Changing a minibinder against a Spirosoma VapC toxin

The target was a VapC family toxin of a type II toxin-antitoxin system from Spirosoma.

Target sequence: MDYILDTQVFIWHAIGDSRLSRRAKQLIESDAVCWISIASIWEMAIKYKLGNLVFAKPFDELIQEQITLYDYKIYPIELRHTFLLSRLEQHHKDPFDRLIIAQSIVDAIPVVSADSAFDLYPVNRIW

Starting binder sequence: DEELREKFEDILENSKTVQDAFERFFSRLLDGEFDYFMKEKGMSPYDLFDAFLPELIEYEENEGF

Predicted structure:
């Protein structure tokens, strides 16, 4: 079964942060197909450049290593996702998360996230 | 802001797909092309992205891609 991770879940798993739920960790390390939105890659790159995200190794090396190690797939943004964005209620202020929500709704793919604000949308949130 | 809108229009007019448009926007942001708006007008990268989304959607609806 396919799942899409929010950005924070990817980060917590990559750095071994204990805030990652046991269920999320087991999912990522299972035979499940886990997707990372291209929106999450862009969000992390911005935070990294601005000094708001710190890793023990260069950003590009960390990302490539995690993708390889856990066989992550990159989820693209397409027209059908952006069409939905214009109609989404703005309950969630983070535009990167709204893009992930749009991907989840349009393609009916569950999202792994600790953020209960996702529950304001018709998404299947896993935590 | 007219300057911000002009930058967004330049990105959109040079993009072949929605994803290309996002990639160009973020590349220019990382290269410092929006530094004036962040430093002088107090816009976060999230504010800039939120301003870009409606312009991208409008361009898309007008069959720009």
């Amino acid at each position: 079964m396919d799942y899409i991770l929010d950005t924070q879940v990817f980060i917590w798993h990559a750095i071994g942060d204990s805030r990652l739920s046991r269920r999320a960790k087991q999912l990522i390390e299972s035979d499940a197909v886990c997707w990372i939105s291209i929106a999450s890659i862009w969000e992390m790159a911005i935070k990294y450049k601005l000094g708001n995200l710190v890793f023990a190794k260069p950003f590009d090396e960390l990302i490539q290593e995690q993708i390889t190690l856990y066989d992550y797939k990159i989820y693209p943004i397409e027209l059908r996702h952006t069409f939905l964005l214009s109609r989404l209620e703005q309950h969630h202020k983070d535009p990167f998360d709204r893009l992930i929500i749009a991907q989840s709704i349009v393609d009916a793919i569950p999202v792994v996230s600790a953020d209960s604000a996702f529950d304001l949308y018709p998404v299947n949130r896993i935590w | 802001d007219e300057e911000l809108r002009e930058k967004f229009e330049d990105i959109l007019e040079n993009s072949k797909t929605v994803q290309d448009a996002f990639e160009r926007f973020f590349s220019r942001l990382l290269d410092g092309e929006f530094d004036y708006f962040m430093k002088e007008k107090g816009m976060s990268p999230y504010d800039l992205f939120d301003a870009f989304l409606p312009e991208l959607i409008e361009y898309e609806e007008n069959e720009g891609f």

None of these binders was made or assayed, and every structure and outcome was computed.

The first trial made the change E61K in the binder's fourth helix, where Glu61 only grazed the target's Phe83. The binder with E61K was predicted to be a stronger hit than the starting design and became the reference, the design on which further changes were built and judged. Lys61 held no steady contact with the target, so the contacts did not explain the gain.

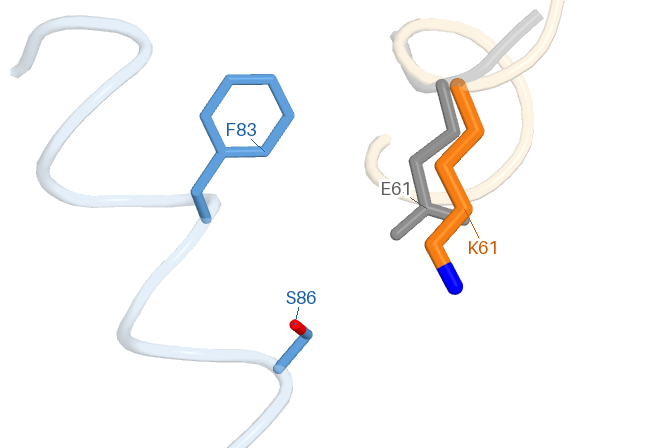
E61K near the target's Phe83 and Ser86, with the old side chain gray, the new one orange and target residues blue. Throughout, dashed lines are the polar contacts of just the one model drawn; the text follows the consensus of the predictions, so the two can differ.

F26M changed a second-helix residue that lay against the target's Trp42, Ile46 and Phe96. Relative to the reference, F26M was predicted to bind worse and was dropped. The variant could not be placed reliably on the target, leaving the cause uncertain, though a flexible methionine may have fitted this hydrophobic patch poorly.

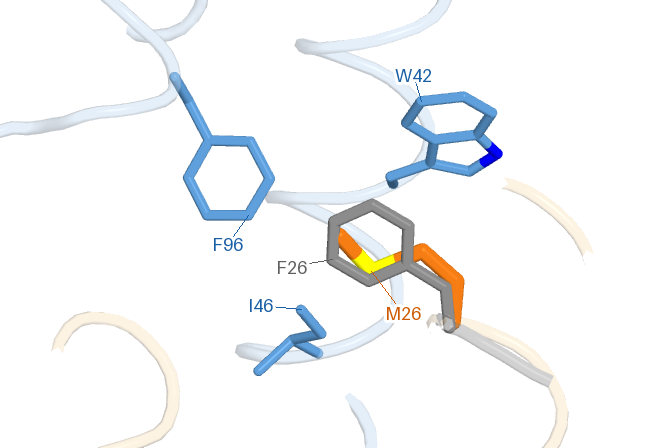
F26M with the target's Trp42, Ile46 and Phe96.

Further along that helix, L29M replaced a leucine resting on the target's Ile46. Introduced into the reference, it produced a predicted loss in binding, and leucine stayed. Met29 still met Ile46, and its backbone formed a hydrogen bond to the target's Lys49, but the binder's Gln19 lost its packing on the target's Trp42. The local gain may have cost some fit elsewhere.

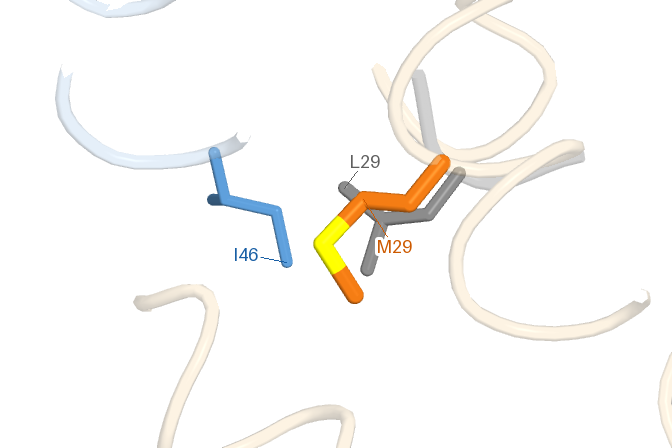
L29M beside the target's Ile46.

D50F replaced a fourth-helix aspartate that lay against the target's Pro95 and formed a salt bridge with its Arg98. Once D50F was in place, the binder was predicted to bind far more loosely, and the change was discarded. No dependable pose emerged. Phenylalanine has no negative charge to pair with arginine, so losing the salt bridge was a likely cause.

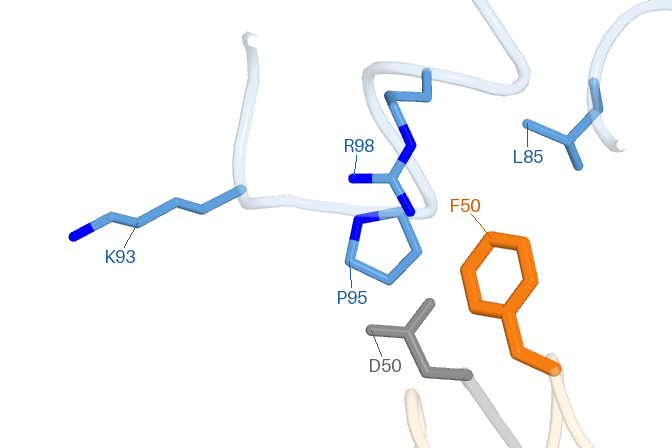
D50F with the target's Leu85, Lys93, Pro95 and Arg98.

The next trial was D31E/P45A. The binder's Asp31, in the second helix, brushed the target's Lys49, while Pro45, in the fourth, sat against the target's Ile46 and Leu50. What the pair produced was weaker predicted binding, and neither change was kept. The pose was uncertain. Alanine may have covered the hydrophobic surface less well than proline, but neither change was tried alone.

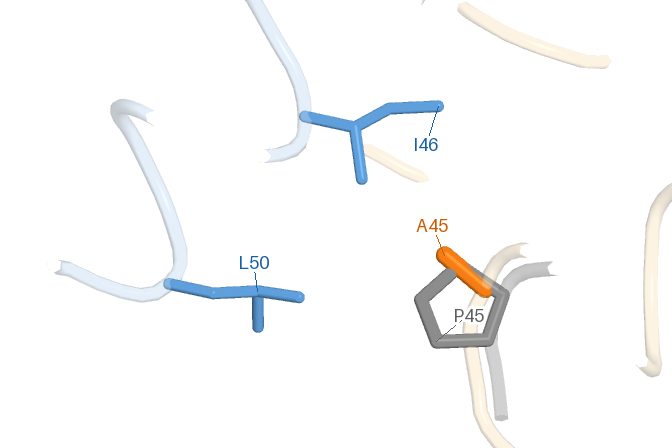
P45A beside the target's Ile46 and Leu50.

F22N altered a second-helix ring nestled among the target's Trp42, Ile77 and Thr82. With F22N, the binder was predicted to grip the target far worse, so Phe22 remained. The variant had no reliable placement. A small, polar asparagine probably could not replace the ring's broad contact with this largely nonpolar surface.

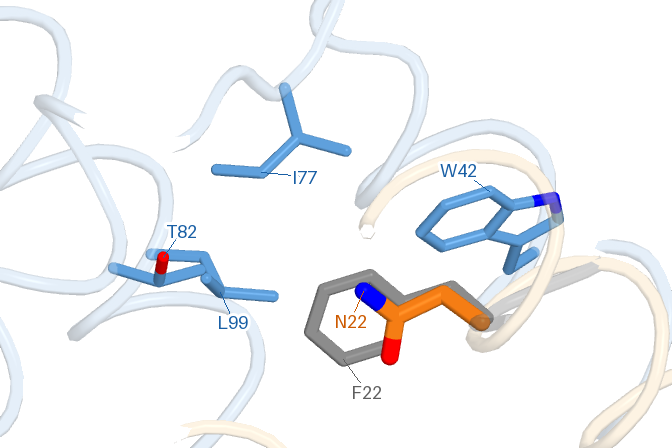
F22N laid onto the earlier design's pose, with the target's Trp42, Ile77, Thr82 and Leu99.

Y46R changed a fourth-helix tyrosine that hydrogen-bonded to the target's Glu43 and lay along its loop residues Asp94, Pro95 and Phe96. The binder with Y46R was a far weaker predicted hit than the reference and was set aside. Its contacts could not be assigned with confidence. Arginine might seem suited to the nearby acids, but it probably could not reproduce a ring that packs on the loop while positioning a hydroxyl.

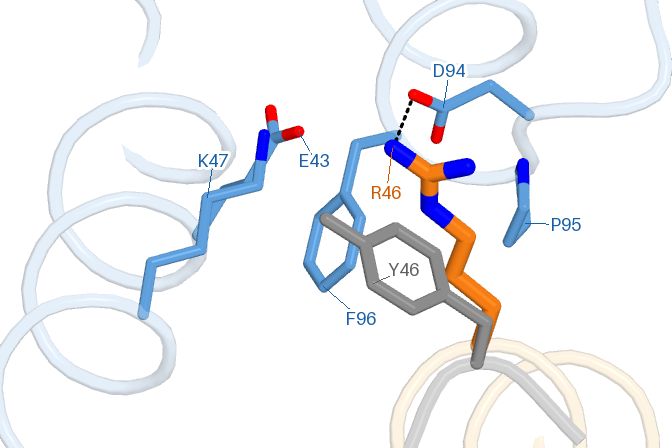
Y46R with the target's Glu43, Lys47, Asp94, Pro95 and Phe96.

One turn along, F49L replaced a ring touching the target's Pro95, Phe96 and Leu99. Relative to the reference, F49L was predicted to bind better, and it was carried forward with E61K. Leu49 kept Pro95 and Phe96 but no longer reached Leu99, while the binder's Gln19 lost its packing on the target's Trp42 and its hydrogen bond to the backbone of Ile77. Leucine may have fitted the loop more comfortably, though the contacts alone did not account for the gain.

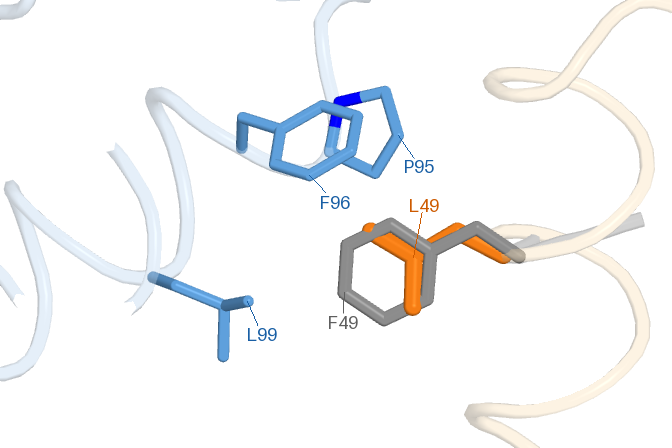
F49L with the target's Pro95, Phe96 and Leu99.

D50V returned to the binder's aspartate that touched the target's Pro95 and paired with Arg98. Introduced into the new reference, it produced a large loss in predicted binding and was rejected. No trustworthy pose was found. Valine is much smaller than phenylalanine, which suggested that the missing charge mattered more than bulk.

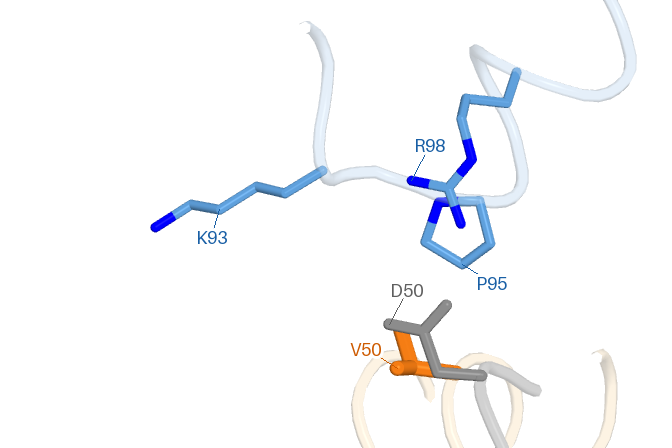
D50V near the target's Lys93, Pro95 and Arg98.

F26Y added a hydroxyl to the binder's ring facing the target's Trp42, Ile46 and Phe96. Once it was added, the binder was expected to bind far more loosely, and the reference stood. The pose was unresolved, but the hydroxyl may have crowded the patch or been buried without a hydrogen-bond partner.

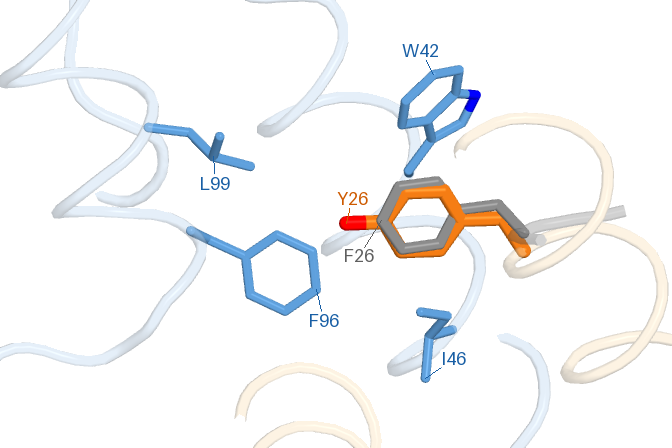
F26Y with the target's Trp42, Ile46, Phe96 and Leu99.

L53Y replaced a fourth-helix leucine that leaned on the target's Leu85. What it produced was weaker predicted binding, so Leu53 was retained. Tyr53 kept Leu85, reached the target's Pro95 and Leu99, and hydrogen-bonded to the backbone of Pro95. The binder's Gln19 also regained its bond to the target's Ile77. These added contacts did not explain the loss, although accommodating the larger ring may have carried a cost.

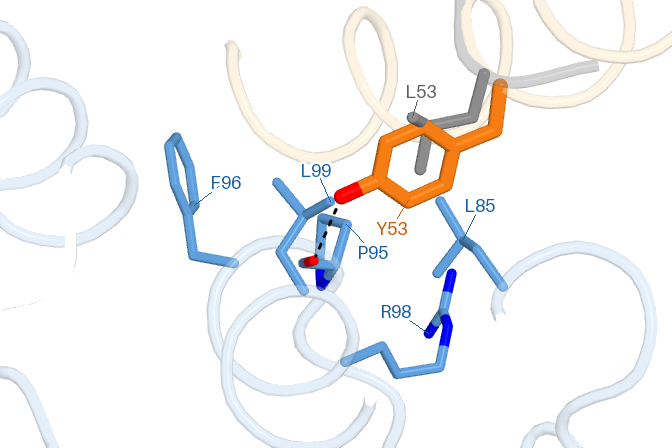
L53Y with the target's Leu85, Pro95, Phe96, Arg98 and Leu99.

D50W put tryptophan where the binder's aspartate met the target's Pro95 and Arg98. With D50W, the modelled grip on the target was far worse, and Asp50 stayed. Again the pose was unreliable. Three uncharged, hydrophobic replacements of different sizes had now fared alike, supporting the inference that the salt bridge mattered.

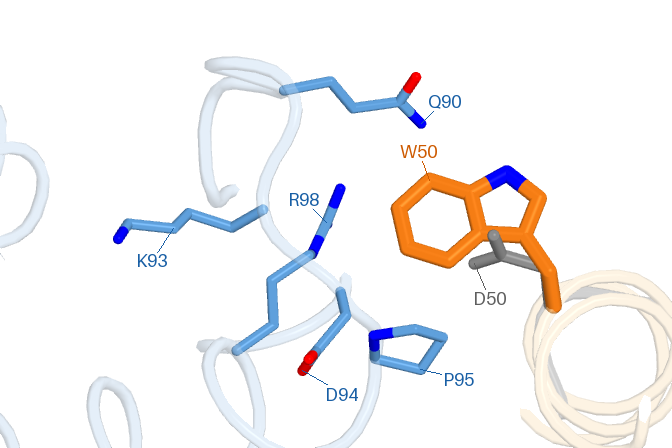
D50W with the target's Gln90, Lys93, Asp94, Pro95 and Arg98.

L30E changed a second-helix leucine that contacted the target's Trp42, Ala45, Ile46 and Lys49, and whose backbone hydrogen-bonded to that lysine. The binder with L30E was predicted to be a far weaker hit and was not kept. It could not be positioned confidently. Placing a charge against mostly nonpolar neighbours probably cost more than any attraction to the lysine could repay.

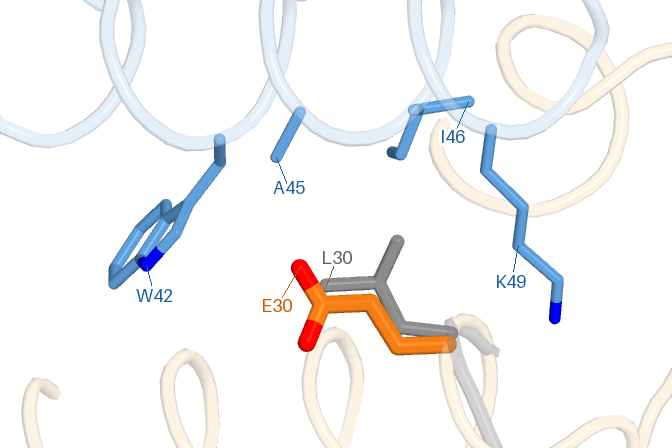
L30E with the target's Trp42, Ala45, Ile46 and Lys49.

F26I/D31Q altered the binder's Phe26, which met the target's Trp42, Ile46 and Phe96, and its Asp31, which skimmed the target's Lys49. Relative to the reference, the pair was predicted to bind worse and was dropped. Ile26 touched only Trp42, and Gln31 remained marginal, while the binder's Gln19 recovered its contacts with the target's Trp42 and Ile77. Isoleucine's branched shape may have suited the site poorly, but the two changes could not be separated.

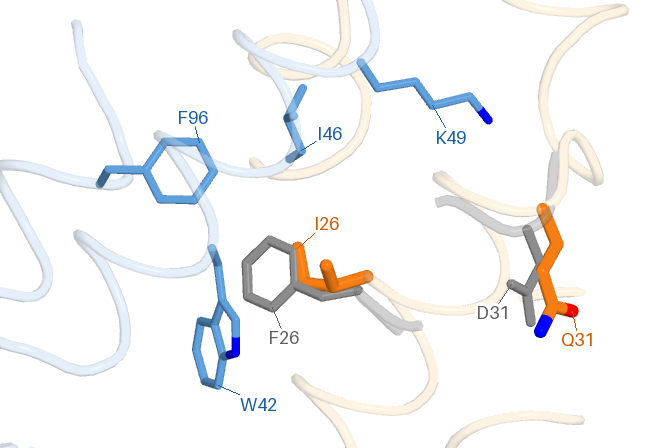
F26I/D31Q with the target's Trp42, Ile46, Lys49 and Phe96.

L30Y revisited the binder's leucine lying across the target's Trp42, Ala45, Ile46 and Lys49. Introduced into the reference, it produced a predicted gain in binding and joined F49L and E61K. Tyr30 preserved those contacts and the backbone hydrogen bond. The binder's Ser27 and Met38 newly met the target's Trp42 and Leu50, respectively, while its Tyr46 lost touch with the target's Asp94. Unlike glutamate, tyrosine offered a broad, uncharged face, which may have helped its neighbours settle against the target.

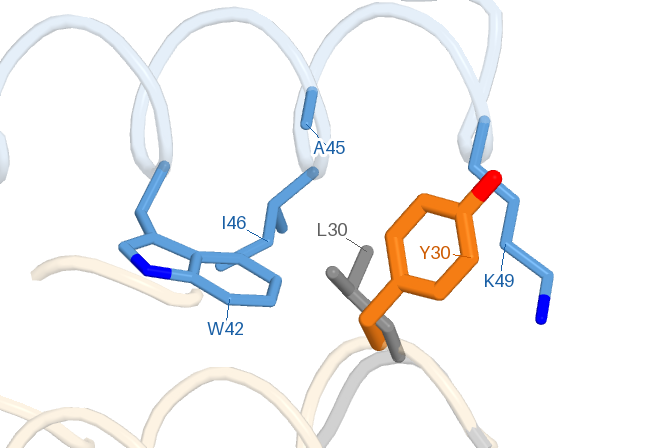
L30Y with the target's Trp42, Ala45, Ile46 and Lys49.

F26A/E60A shortened side chains in the binder's second and fourth helices. Phe26 by then touched the target's Trp42 and Phe96. Glu60 lay against the target's Leu79, Thr82 and Phe83, with hydrogen bonds to Thr82 and the backbone of Phe83. Once both changes were made, the binder was predicted to bind more tightly and became the reference.

Ala26 kept contact with Trp42, and Ala60 only grazed the glutamate's former partners. The binder's Val18 gained the target's Ile77, and its Gln19 met the target's Pro76 and bonded to the backbone of Ile77. The binder's Phe22 and Leu56 both lost the target's Thr82. Smaller side chains may have let the helices reseat, though neither change could be credited alone.

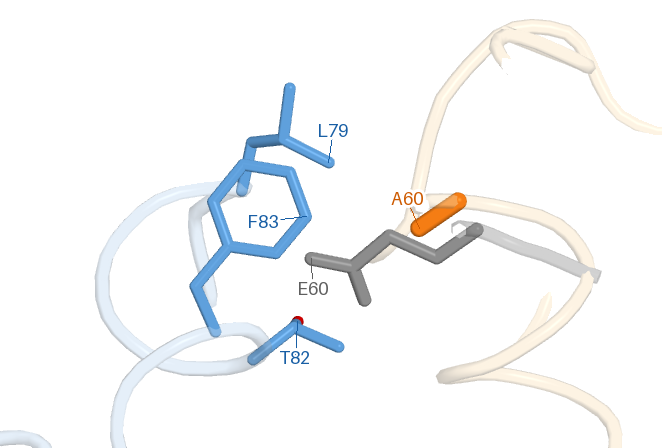
E60A with the target's Leu79, Thr82 and Phe83.

A26V enlarged the binder's new alanine, which rested on the target's Trp42. What it produced was far weaker predicted binding, so Ala26 stayed. Val26 touched both Trp42 and the target's Ile46, but the binder's Phe22 lost the target's Phe96, and its Glu23 lost packing on the target's Ile38 and Trp42. Valine, like isoleucine, branches close to the backbone and is less suited to a helix than alanine, so it may have disturbed the helix's seating.

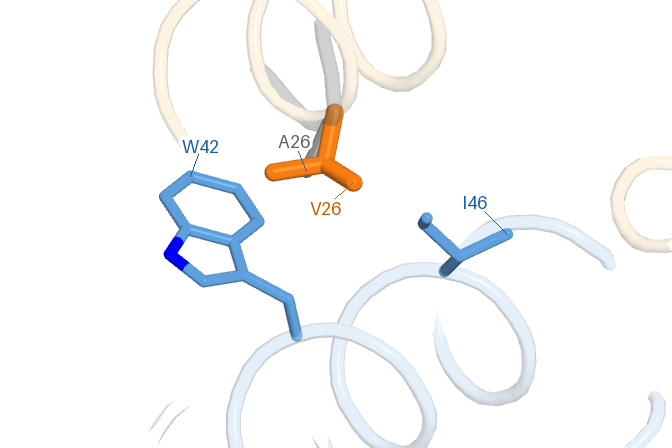
A26V with the target's Trp42 and Ile46.

The best design overall carried F26A/L30Y/F49L/E60A/E61K. It was predicted to bind far better than the start, with a confidently modelled interface in which Lys61 now rested on the target's Phe83.

Final binder sequence: DEELREKFEDILENSKTVQDAFERFASRLYDGEFDYFMKEKGMSPYDLLDAFLPELIEYAKNEGF

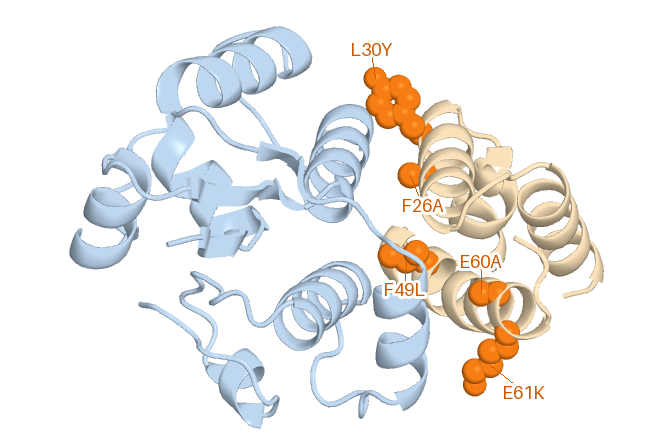
The whole final complex, with the target pale blue, the binder pale orange and side chains that differ from the start as orange spheres.

Against this target, the predictions favored a mostly hydrophobic interface carried by the binder's second and fourth helices. The second did best with Phe22 against the target's Trp42 and Ile77, and a broad, uncharged Tyr30 over the target's Ala45, Ile46 and Lys49. The fourth did best with Tyr46 linking the target's Glu43 to the loop around Pro95, a compact hydrophobic Leu49 on that loop, and an acidic Asp50 opposite the target's Arg98. Leucine was preferred to the alternatives tried at binder positions 29 and 53, and alanines at 26 and 60 were favored as a pair in a design already carrying Tyr30.

The predictions most disfavored a hydrophobic residue at binder position 50, asparagine at 22, glutamate at 30, arginine at 46, and tyrosine or valine at 26. Extra contacts at one position were no guarantee of better predicted binding, so each side chain was best judged together with its effects on the rest of the interface.